Biochemist: What are we starting from, and how does it sit?

The target, a META domain-containing protein from Altericroceibacterium indicum, possibly just one domain of it: MTNKTTKILLGLAPLLLAGCATNSQLTTGDSIRELAGTSWELLTPHTISGNTPKLEKGQYTITFGDNGQLFAKLDCNRGSAQWSQNVTSGGAGSLTISPVAMTKVMCPTGSLDTLLAKQLQDVRSYSISDGLLSLSLQPYGDTIIWRPIRK

The starting design, a 67-residue minibinder: DERRRIRRIIRRLTRRNMRRIRRELRRAARRMGVDEERVEDILLVLDVIGPRRIRTLERHVMQMLDQ

Here is the predicted structure of the unmutated complex.
Amino acid sequence: MTNKTTKILLGLAPLLLAGCATNSQLTTGDSIRELAGTSWELLTPHTISGNTPKLEKGQYTITFGDNGQLFAKLDCNRGSAQWSQNVTSGGAGSLTISPVAMTKVMCPTGSLDTLLAKQLQDVRSYSISDGLLSLSLQPYGDTIIWRPIRK
Amino acid sequence: DERRRIRRIIRRLTRRNMRRIRRELRRAARRMGVDEERVEDILLVLDVIGPRRIRTLERHVMQMLDQ
């Protein structure tokens, strides 16, 4: 008598899994985002010139805030923007970043601060593969690659 | 000339020879004195970009070698 009610609830677990699969693409009350709460350090930029400056650890970072805010450290400058995504498949989807509000300190010659601030606005999609974040830029799908920051 | 050799290694990448290209690229980067952490990052980028975007892959790897 007592154990039957417990088993009935467990028997509905397959239906919950089907519902979870449907809901895994949707959020409860908020636009849940794969990127939310993650922080990334620049691994390899997109530049047209063949001369890319040496990257120092932690010199260029981005953080996707849970509240739709993006925070950027761009060399000697700091930036903020709004971000949103739509997941297309696990680890990939569309990504929109608003214009970056950035401090205006003069960084050393060769800094990527202004280039990256502009390129972040041109992002149209993201992909997470092998632990790396790839941001694809309009119009030609050029790529900026980031590695995760651990705490 | 190690840089030119690395470009040739990258340009030969296919799905079938990924393992061999990874080994060749690792050895070539080591001969250039690239530290092990950066070598591993280069190999991750090779896996992420893959053989379908060889010119993009080459650009990124050559940039990372200059780090």

Structural biologist: The structures and binding outcomes all come from computation rather than experiment. The binder's third helix lies against target strands: E37 and D41 form salt bridges with target R147, while V45, V48 and I49 cover target S129, L132 and I145. From the fourth helix, H60, Q63 and M64 gather around target T44. Each candidate is compared with the parent sequence, the best design so far.

Biochemist: What does E37L+R59H+Q63G do?

Structural biologist: It is predicted to impair binding, and no reliable pose emerges. It gives up E37's salt bridge and Q63's hydrogen bonds to target T44, P45 and T47, whereas R59 only grazes the target. Either loss could matter.

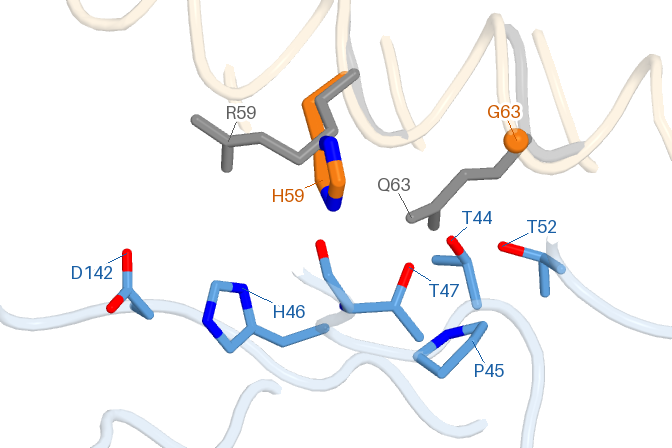
Q63G and R59H overlaid on the parent's pose near target T44, P45, T47 and D142, with old side chains gray, new ones orange and target residues blue. These views use one predicted model apiece and draw its polar contacts as dashes; the discussion ignores those that don't recur across predictions.

Biochemist: And H60I alone?

Structural biologist: It is predicted to bind much worse, with no dependable placement. Binder H60 rests on target T44 and hydrogen-bonds to it and to the backbone of P45 and T143. Isoleucine's side chain cannot hydrogen-bond, which probably explains the loss.

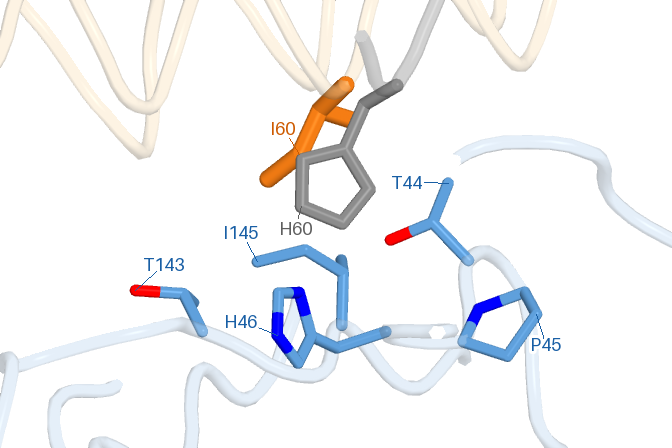
H60I beside target T44, P45 and T143.

Biochemist: What about R38F+L44R+H60L?

Structural biologist: Predicted binding is far worse, and the pose is uncertain. Binder R38 has no lasting contact and L44 just brushes the target. Losing the histidine is the natural suspect, though this combination cannot prove it.

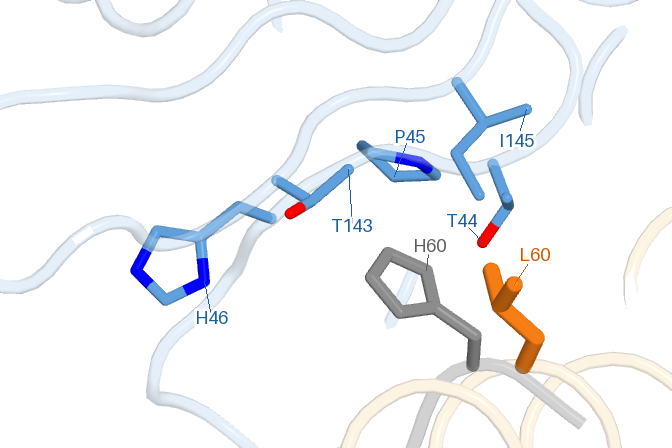
H60L overlaid on the parent's pose near target T44, P45 and T143.

Biochemist: How does M64F fare?

Structural biologist: It is predicted to impair binding severely, leaving no trustworthy pose. M64, on the fourth helix, nestles against target L43 and T44. A rigid ring may not fit where flexible methionine does.

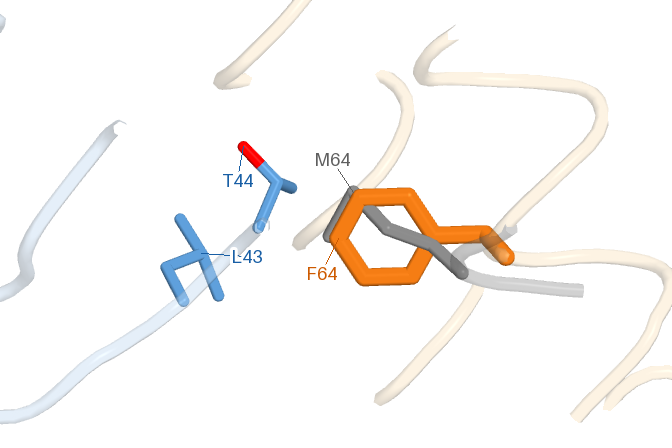
M64F next to target L43 and T44.

Biochemist: And I49V+H60Y?

Structural biologist: This pair is predicted to bind much worse and cannot be placed reliably. Valine shortens the side chain touching target I145. Tyrosine can hydrogen-bond, but probably not with histidine's geometry.

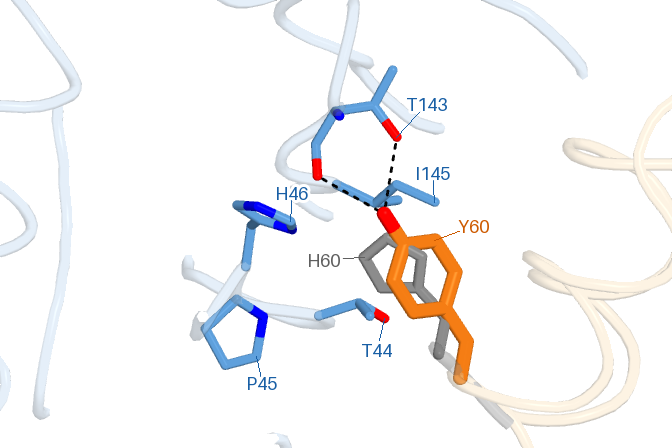
H60Y near target T44, P45 and T143.

Biochemist: What happens with R53M?

Structural biologist: The mutation is predicted to impair binding greatly, with the pose left unresolved. From the loop between the two contacting helices, binder R53 hydrogen-bonds to target T143. Methionine lacks its polar, charged tip, which may be the cause.

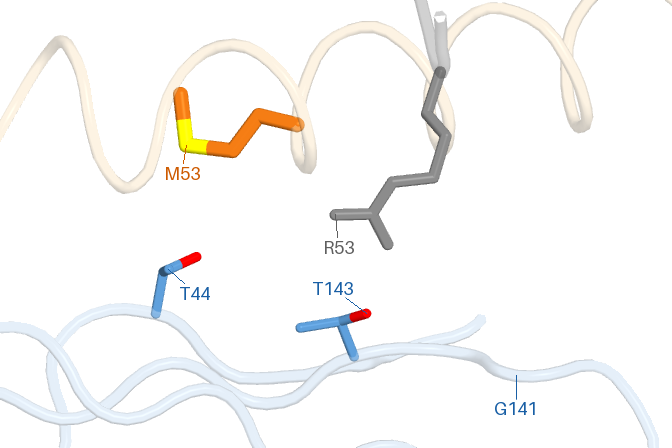
R53M overlaid on the parent's pose near target T44, G141 and T143.

Biochemist: How about E37H+R59Q+M64I?

Structural biologist: It is predicted to bind far worse, without a convincing pose. It removes a salt bridge to target R147 and puts a branched side chain against target L43 and T44. Their effects cannot be separated.

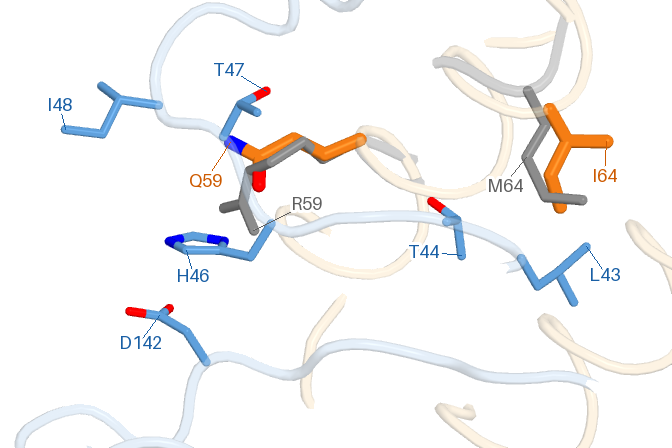
R59Q and M64I near target L43, T44, H46 and D142.

Biochemist: And E37F+R53N+Q67R?

Structural biologist: Expected binding falls sharply, and no clear arrangement appears. The binder loses E37's charge, R53's reach toward target T143, and the terminal glutamine that leans on target L55.

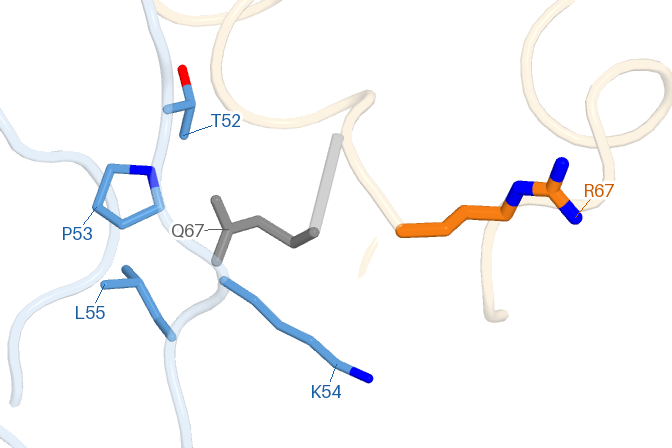
Q67R beside target T52, P53, K54 and L55.

Biochemist: What does D41K do?

Structural biologist: It is predicted to impair binding heavily, leaving the placement in doubt. Binder D41 touches target L43 and pairs with R147. Lysine presumably turns that attraction into repulsion.

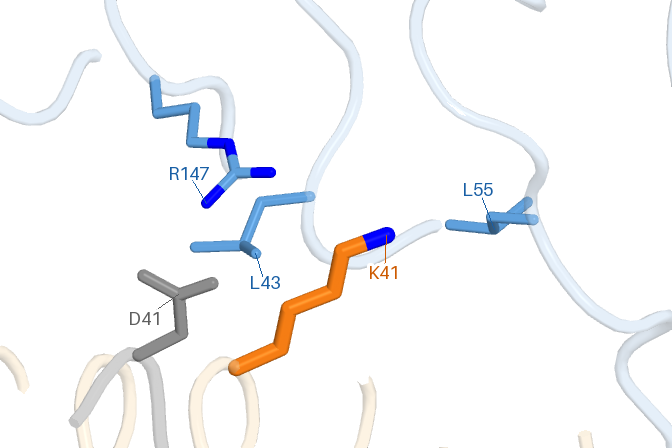
D41K near target L43, L55 and R147.

Biochemist: And R53T+Q67I?

Structural biologist: That candidate is predicted to bind much worse, with no settled pose. Threonine may be too short to reach target T143, and isoleucine changes the surface meeting target L55. The starting design remains the parent sequence.

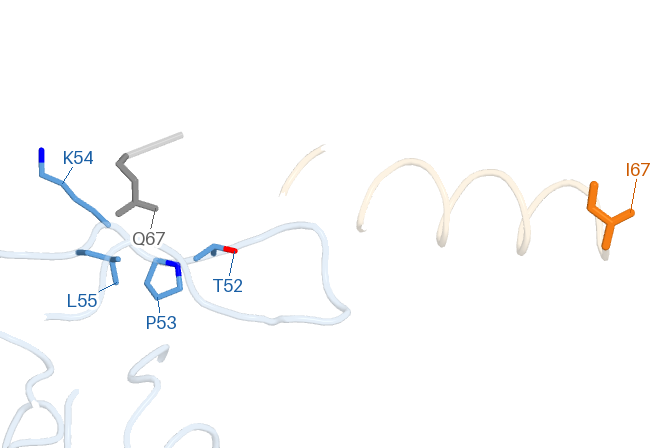
Q67I overlaid on the parent's pose near target P53, K54 and L55.

Biochemist: What about L44R alone?

Structural biologist: It is predicted to improve binding greatly, and becomes the parent sequence. On the third helix, leucine only skims target D130 and L132, while arginine settles against L132. Its long stem probably supplies the packing, and its charge may suit nearby D130, although no salt bridge appears. Its earlier pairing with R38F and H60L evidently hides this benefit.

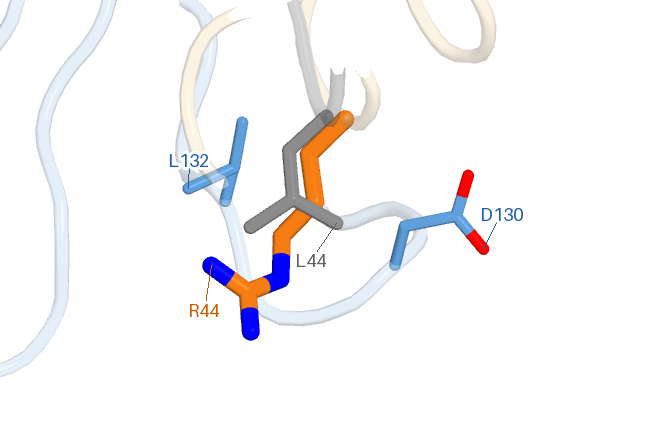
L44R beside target D130 and L132.

Biochemist: From there, R44F+D47L+D66E?

Structural biologist: This is predicted to bind far worse, and the pose becomes unreliable. Replacing binder D47 removes a like charge near target D130, but the helpful arginine goes too, leaving greasy side chains facing an acid. Binder D66 hardly reaches target K54.

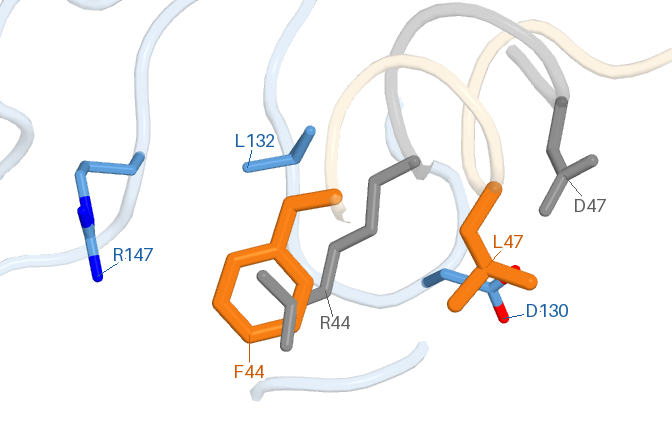
R44F and D47L near target D130, L132 and R147.

Biochemist: And E37K+M64F+Q67F?

Structural biologist: It is predicted to impair binding badly, with no credible pose. It repeats M64F, puts a positive charge near target R147, and removes the glutamine that, in this parent, hydrogen-bonds to the backbone of target P53 and L55.

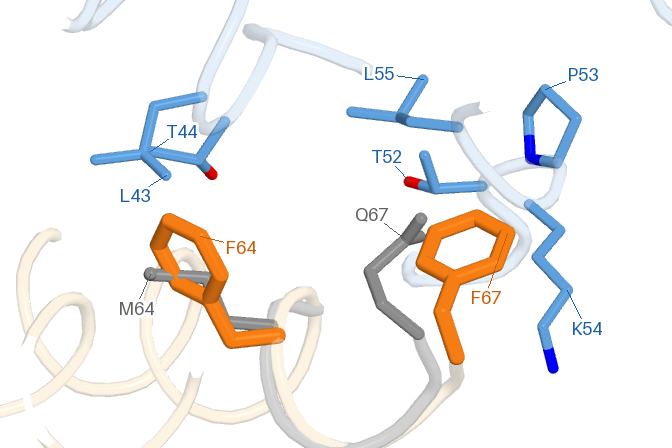
Q67F and M64F overlaid on the parent's pose near target L43, T44, P53 and L55.

Biochemist: How does L46V+Q63F fare?

Structural biologist: It is predicted to bind better, so both mutations join the parent sequence. Binder position 46 stays out of steady contact. Q63's hydrogen bonds to target T44, P45, T47 and T52 give way to a ring lying on T44, P45, T52 and L55. That nonpolar packing plausibly drives the gain, though it is not isolated. Meanwhile binder R59 gains a salt bridge with target D142, and binder R53 loses its bond to T143.

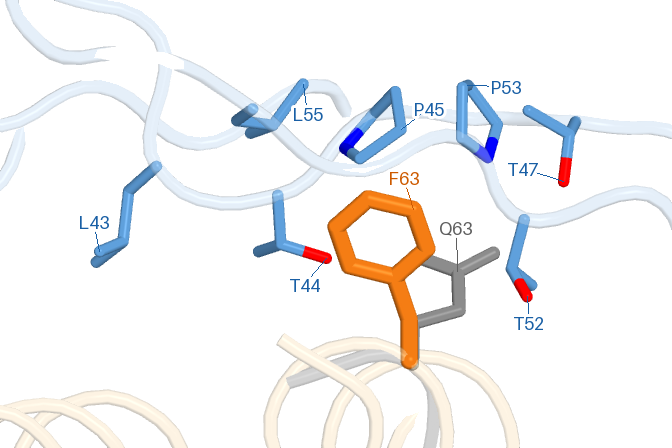
Q63F among target T44, P45, T52 and L55.

Biochemist: And M18F?

Structural biologist: Predicted binding is about the same, so the parent stays. Neither side chain at this second-helix position keeps contact with the target.

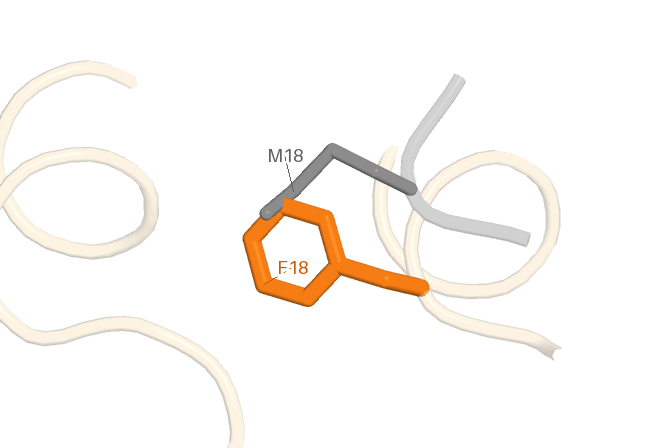
M18F, with no target residue close enough to draw.

Biochemist: What about V39I+D47N+T56S?

Structural biologist: Together they are predicted to improve binding, and all carry forward. Binder N47 replaces a like-charge encounter with a hydrogen bond to target D130, which binder R44 now also touches. S56 hydrogen-bonds to target D142, which threonine only brushes, and position 39 makes no steady contact. Better partners for the two acids seem the likely reason, but no single mutation can take the credit.

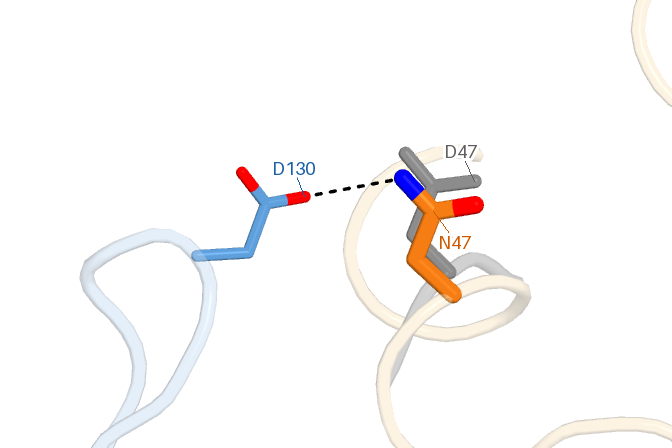
D47N beside target D130.

Biochemist: What does E37V do?

Structural biologist: It is predicted to leave binding essentially unchanged and is not kept. In this parent, E37 only grazes target R147, so there seems little to lose when valine drops the contact.

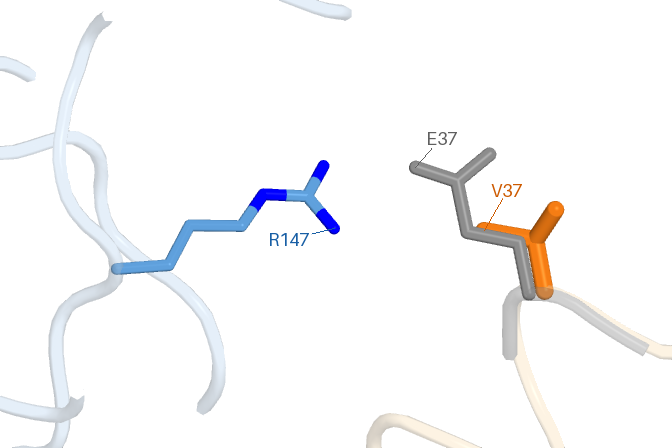
E37V near target R147.

Biochemist: And I49A?

Structural biologist: Binding is predicted to stay much the same, and the parent is retained. Alanine loses the packing on target I145, while binder H60 gains a hydrogen bond to target T143. That may compensate, or the packing may contribute little.

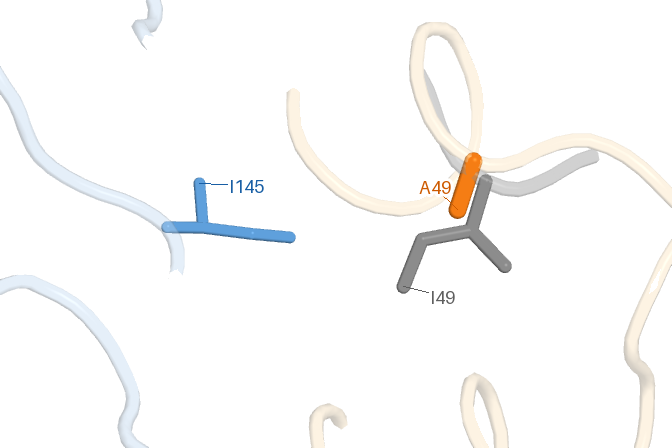
I49A near target I145.

Biochemist: Which design comes out best overall?

Structural biologist: The one carrying V39I+L44R+L46V+D47N+T56S+Q63F. It is predicted to bind far better than the start, with a confidently modelled interface.

Its sequence: DERRRIRRIIRRLTRRNMRRIRRELRRAARRMGVDEERIEDILRVVNVIGPRRIRSLERHVMFMLDQ

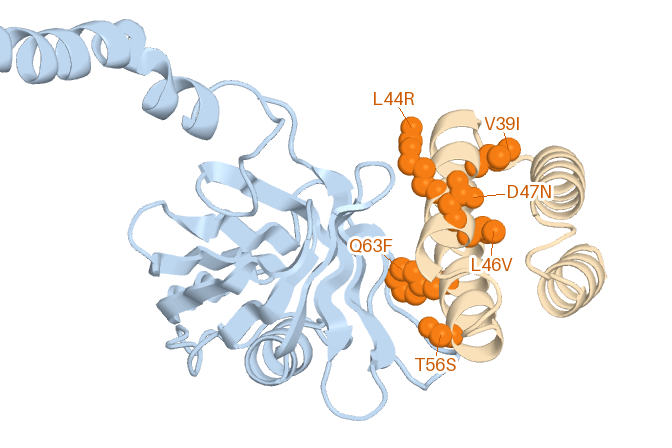
The final complex, with the target pale blue, the binder pale orange and side chains that differ from the start as orange spheres.

Biochemist: So what does this target want from a binder?

Structural biologist: The predictions favor an acid at binder position 41 facing target R147, histidine at 60 bonding around target T44, and methionine at 64 against target L43 and T44. Arginine at 44, lying on target D130 and L132, is the clearest single gain. Binder R53 is worth keeping, and ends up bonded to the backbone of target G141.

With less certainty, they favor an aromatic ring at 63, neutral asparagine at 47 for target D130, serine at 56 and arginine at 59 for target D142, and glutamine at 67 along the target's P53 to L55 loop. Binder V45 and V48 supply nonpolar packing but are never varied, while 18, 37 and 49 tolerate the single changes made in the later parents.

Avoid lysine at 41, a nonpolar replacement for H60 or R53, phenylalanine at 64 and, probably, an acid facing target D130.